Mutations in a minibinder against a bacterial peptidase C51 domain-containing protein

Target sequence: MEWCACFVSWCYNQAGKSEPRFAGCEWQGVPWFQSRGQWGARGYENIAPGDAIFFDWDLDGVADHVGLVLGRDGSRVYTVEGNSGDACKIKSYDLNYQCIKGYGLMNW

Starting binder sequence: MKFELDEEVKENRNLFVEGIFAILAGDYDVKELYEEFKKKGLLKNMSYEDFEKFILAIAKVILEAMKENQ

Backbone model:
């Protein structure tokens, strides 16, 4: 069980979405989006609030972390993330940041 | 869990971050934020209703995390 994935799923539930619901980034969250054709690679420009953003910190092809897109501002993507130690953080990344694995494109 | 802003966000706050905090303070409404995002082309096909549900859920989560900072 990965807290970041549980956080994202919990936020979706608070927003009235029954799916996706996943506790693991690579084995559950990524395939949920990819199998539905709801995936954008790193650098995908048409991201929107409520999309998921998946990270691969060590570039081994396995997603390590997930957050929620708050919005894009130029070449920056802003996120809300549940991190270890029970912190909710707002962060930003370059749209082409090398550790972004891709985006789960949420159907609202 | 507690709430934090990353240092880069503190230095380069944007419309979305400022808008969320203004909504939490009662100084801005979700419709105004939606219209700004729509004007900037940041919503794809997201309806106002779906945007509102998402924003209010995030605002609730942030508010609860901020209570833990106390």

All structures and effects on binding described here were predicted by computer, and none was measured in a laboratory.

E4K/F16L ranked about the same as the starting design, which remained the running best. In the binder's strand, Lys4 lost the salt bridge that glutamate had made with target Lys89 but kept the backbone hydrogen bonds to target Cys88 and Ile90. In the second helix, Leu16 lay against target Leu70, as phenylalanine had. The salt bridge therefore seemed dispensable.

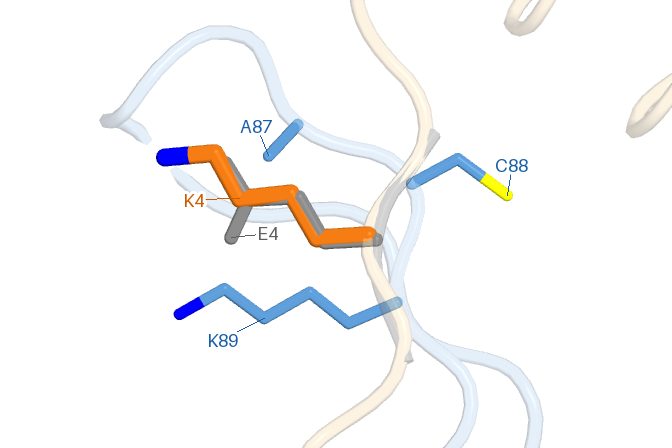
E4K near target Ala87, Cys88 and Lys89, with the old side chain gray, the new one orange and target residues blue. The close-ups each come from a single predicted structure, whose polar contacts are dashed; the text counts only contacts that most of the models share.

F16Y/F37H also left the ranking essentially unchanged and was not kept. Binder Tyr16 extended from target Leu70 to Pro49 and Gly71, while the more polar His37, in the third helix, gave up phenylalanine's contact with target Pro49. The gain and loss may have offset each other.

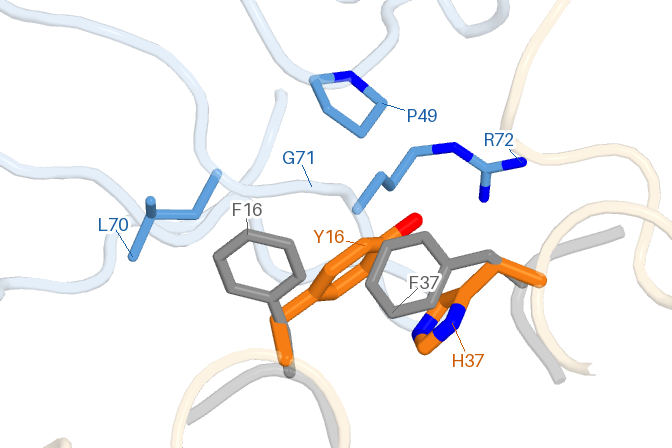
F16Y/F37H with target Pro49, Leu70, Gly71 and Arg72.

L42I/K44H, both loop mutations, ranked level with the running best and were set aside. Binder Ile42 only grazed the target, like the leucine before it. His44 lost lysine's salt bridge to target Asp51 but hydrogen-bonded to the backbone of target Ile47 as well as Asn46, perhaps in compensation.

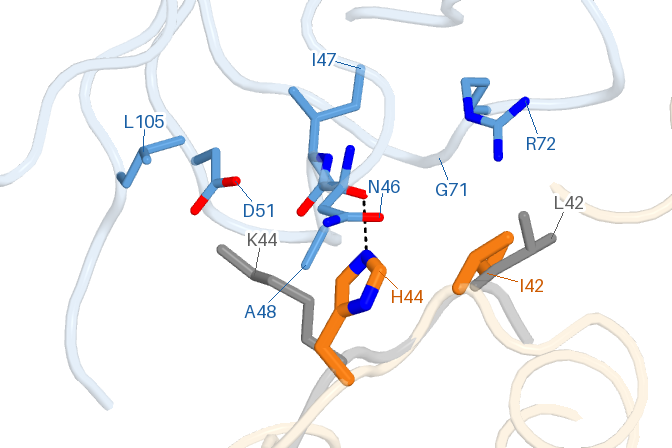
L42I/K44H with target Asn46, Ile47, Ala48, Asp51 and Arg72.

L5I made no appreciable difference to the ranking, so the starting design stayed. This strand position drew back slightly from target Ile90, while binder Phe21 came into contact with that same residue.

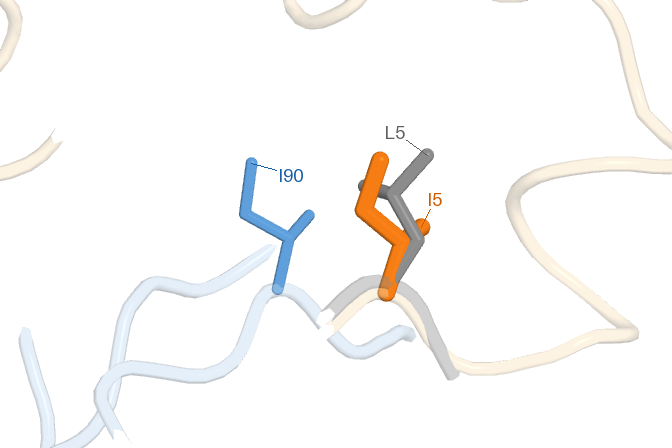
L5I beside target Ile90.

L5I/D50H ranked better and became the running best. Binder Ile5 rested against target Ile90. In the fourth helix, His50 retained aspartate's contact with target Trp108 and added a hydrogen bond to its backbone. Since L5I alone had been neutral, D50H probably supplied the gain. Trp108 ends the target chain as modelled, and histidine may suit its terminal carboxylate better than a negatively charged aspartate does.

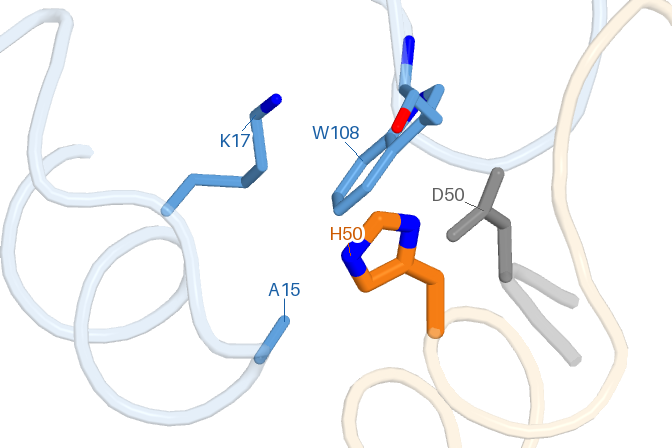
D50H with target Ala15, Lys17 and Trp108.

F54A was predicted to bind far worse and was discarded. From the binder's fourth helix, Phe54 had reached target Ala15, Pro49, Gly50 and Leu68, whereas alanine touched only target Trp108. Removing the ring likely left a largely nonpolar hollow unfilled.

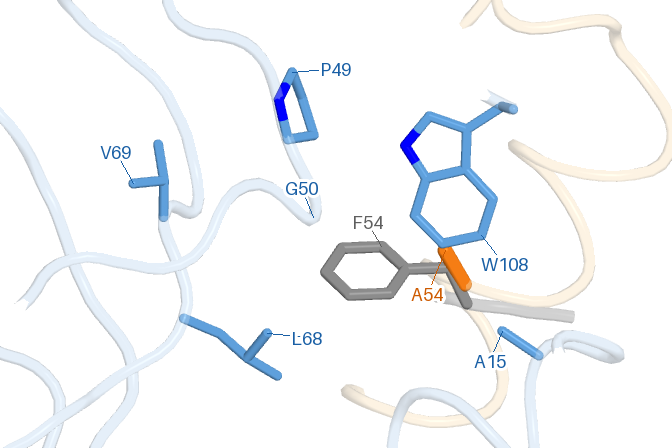
F54A with target Ala15, Pro49, Gly50, Leu68 and Trp108.

With K44R, predicted binding was better, and the mutation joined L5I/D50H in the running best. Binder Arg44 preserved the salt bridge to target Asp51 and the hydrogen bond to the Asn46 backbone. It traded contact with target Ala48 for Leu105 and gained a hydrogen bond to the target's Met106 backbone, as did binder Asn45. Arginine's long reach and broad hydrogen-bonding group plausibly let it span both target loops.

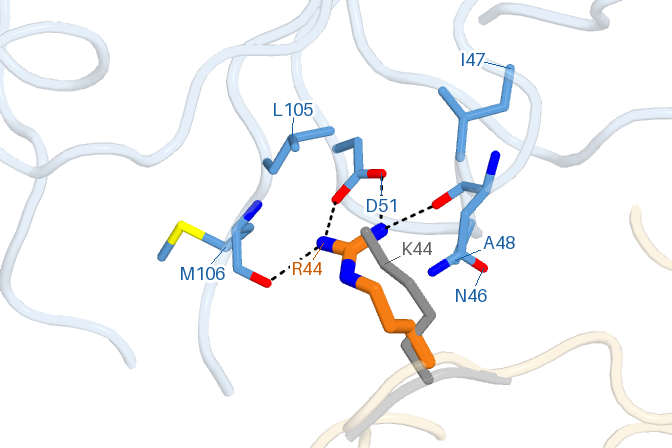
K44R with target Asn46, Asp51, Leu105 and Met106.

E11K/E18D ranked worse and was dropped. Neither position, in the binder's first and second helices respectively, touched the target consistently before or after. Elsewhere, binder Phe54, Ile58 and Ile62 lost contact with target Ala15, Val80 and Ile90, respectively, suggesting an indirect effect.

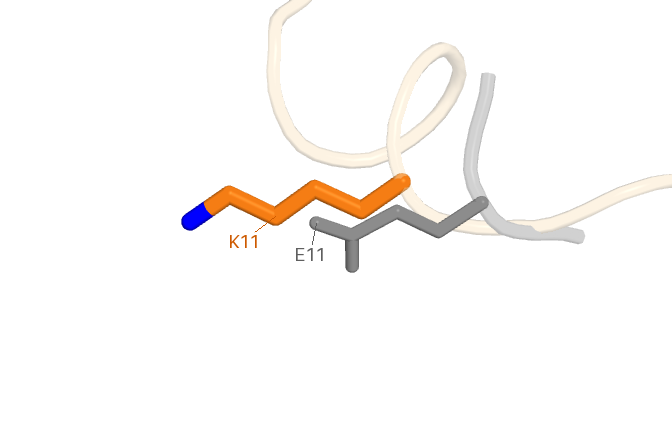
E11K, with no target residue close enough to be drawn.

E18D alone also ranked worse than the running best, so it could account for the preceding result. Binder Asp18 made no lasting target contact, yet the same Phe54 and Ile58 contacts disappeared. Aspartate favors helices less than glutamate and may have unsettled the second helix, although the contacts do not establish a cause.

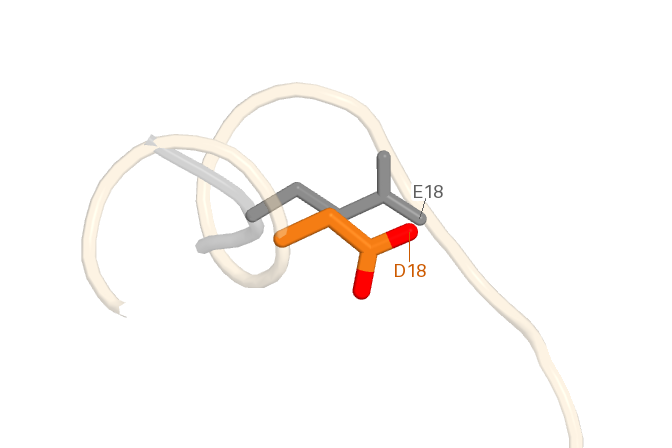
E18D, with no target residue near enough to show.

E68D ranked on a par with the running best and was not adopted. This position, near the end of the binder's fourth helix, stayed clear of the target, and no other contacts changed. A helix end may tolerate aspartate more readily.

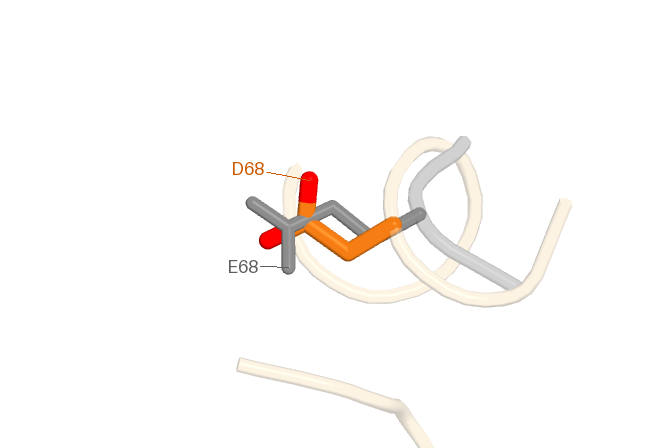
E68D, with no target residue within drawing range.

For E18D/I55M, the prediction was again worse binding, and the running best stood. Neither binder Asp18 nor Met55, in the fourth helix, engaged the target steadily, nor had the residues they replaced. Binder Phe54 lost contact with target Leu70. Methionine did not rescue E18D, but its own effect remained unknown.

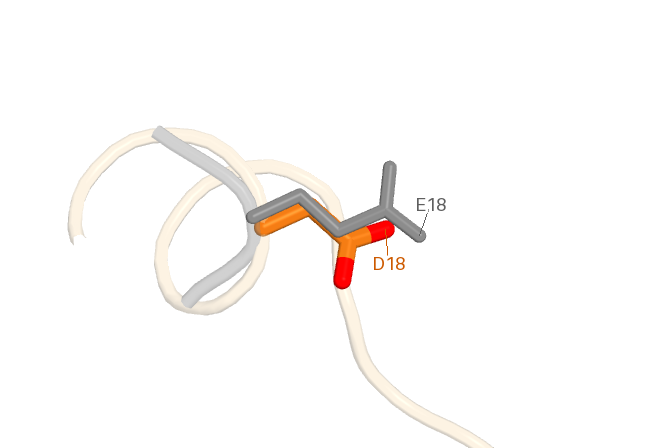
E18D, shown without target residues because none lies close enough.

M1W ranked far worse and was rejected. At the binder's N-terminus, tryptophan kept methionine's contacts with target Phe7, Asp86, Ala87 and Cys88 and added Trp3. Farther away, binder Ile58 lost target Cys11 and binder Ile62 lost target Ile90. The rigid, bulky ring may have shifted the binder, though the contacts hardly explain so large a drop.

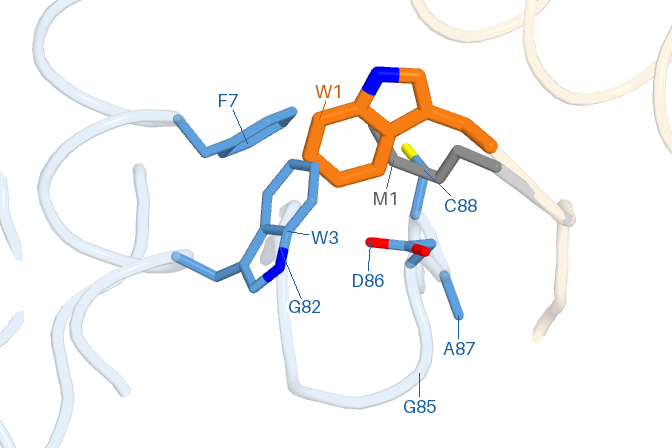
M1W with target Trp3, Phe7, Asp86, Ala87 and Cys88.

I62M was predicted to bind worse and was not carried forward. Ile62, in the binder's fourth helix, had sat against target Ile90, which methionine only brushed. Binder Phe21 lost its contact with Ile90 too. The compact, branched isoleucine probably held this nonpolar cluster together better than a flexible chain.

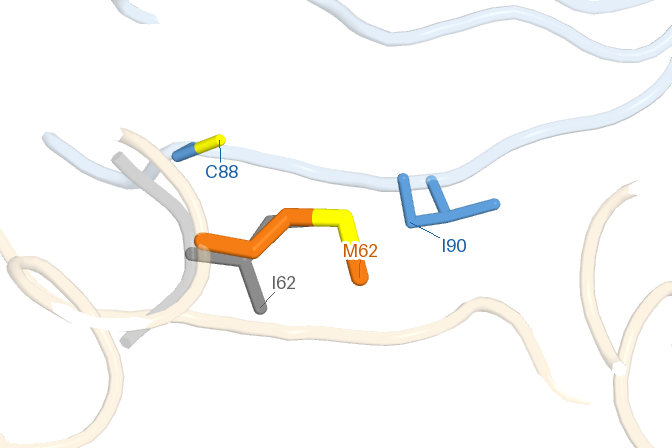
I62M beside target Cys88 and Ile90.

F16I ranked worse, leaving the running best in place. Binder Ile16 kept target Leu70 but exchanged Pro49 for Gly71 and Arg72, and binder Asn45 lost hydrogen bonds to the target backbone at Met106 and Trp108. Leucine and tyrosine had been tolerated here in paired mutations of the starting design, so the trouble may have been isoleucine's branching close to the helix backbone.

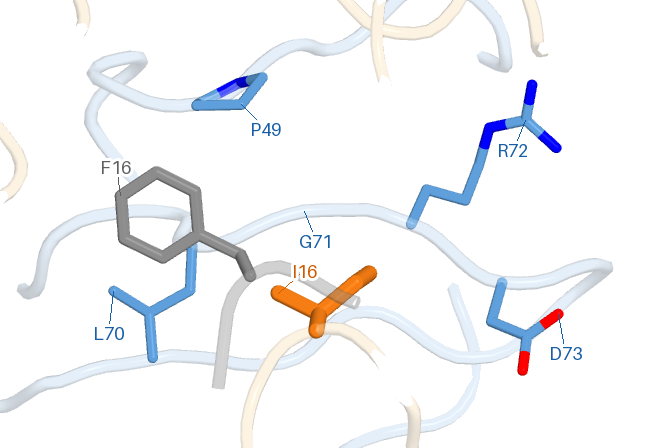
F16I with target Pro49, Leu70, Gly71 and Arg72.

M46K gave far worse predicted binding and was abandoned. This binder loop position stayed against target Trp108 and even gained hydrogen bonds to the backbone of target Pro49 and Met106. However, binder Leu43 lost target Pro49, and binder Asn45 lost hydrogen bonds to target Met106 and Asn107. Placing a charge in a partly buried, nonpolar spot likely cost more than the new bonds returned.

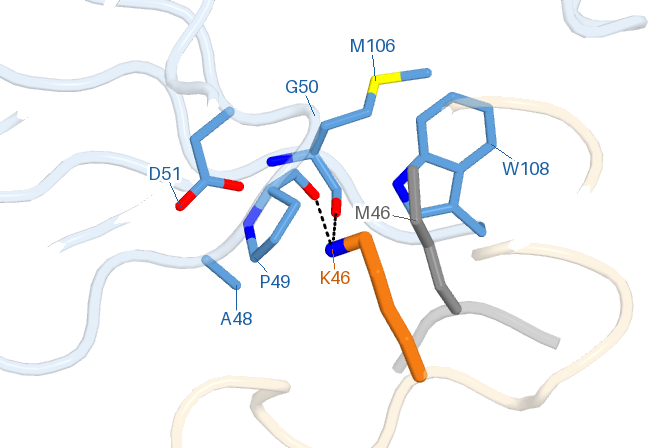
M46K with target Pro49, Gly50, Met106 and Trp108.

K53V/F54E, in the fourth helix, ranked far worse and was not retained. Binder Val53 touched target Ala15 as lysine had. Glu54 kept target Gly50 and picked up Trp108, but lost Ala15, Pro49, Leu68 and Leu70. Given the F54A result, replacing the ring with a charge was the likely cause, although K53V was not tried separately.

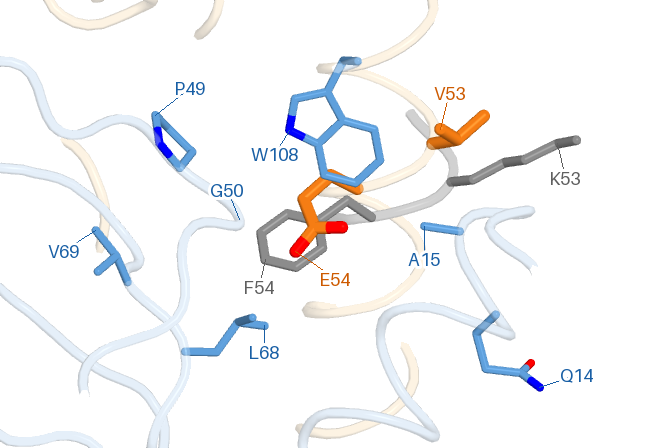
K53V/F54E with target Ala15, Pro49, Gly50, Leu68 and Trp108.

L43Y/I58L ranked worse, and the running best was unchanged. In the binder's loop, Tyr43 touched target Asn46 instead of Pro49, and neighboring Arg44 and Asn45 lost their hydrogen bonds to target Met106. In the fourth helix, Leu58 kept target Val80 but lost Cys11. Either change in shape could have been responsible.

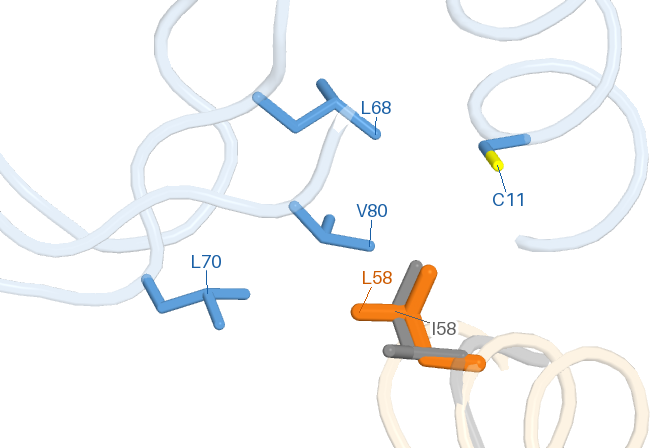
I58L with target Cys11, Leu68, Leu70 and Val80.

The best design overall carried L5I/K44R/D50H and ranked far better than the start, with a confidently predicted interface.

Final binder sequence: MKFEIDEEVKENRNLFVEGIFAILAGDYDVKELYEEFKKKGLLRNMSYEHFEKFILAIAKVILEAMKENQ

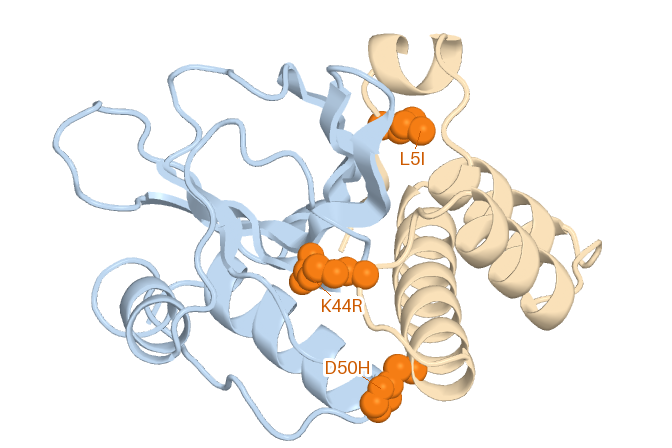
The whole final complex, with the target pale blue, the binder pale orange and side chains that differ from the start as orange spheres.

For this target, the predictions favor a binder that combines strand pairing, close nonpolar packing and a hydrogen-bonding loop. Binder Lys2, Glu4 and Asp6 paired through their backbones with target Asp86, Cys88 and Ile90, and the charge at position 4 appeared to matter little. Target Ile90 was best surrounded by nonpolar side chains, supplied by binder Phe3, Ile5, Val9, Phe21 and Ile62. The hollow around target Pro49, Leu68 and Leu70 called for a large hydrophobic residue at binder position 54, supported by Phe16 and Leu43, with Ile58 against target Cys11 and Val80. Near target Asp51 and the C-terminal loop, the favored binder residues were arginine at 44, nonpolar methionine at 46 and histidine rather than aspartate at 50, with Asn45 adding hydrogen bonds.

The predictions argue against a small or charged residue at binder position 54, lysine at 46, tryptophan at 1, isoleucine at 16 and methionine at 62. They also disfavor aspartate at 18, even though it lies away from the target. Added contacts helped only when they appeared to leave the surrounding fit largely intact.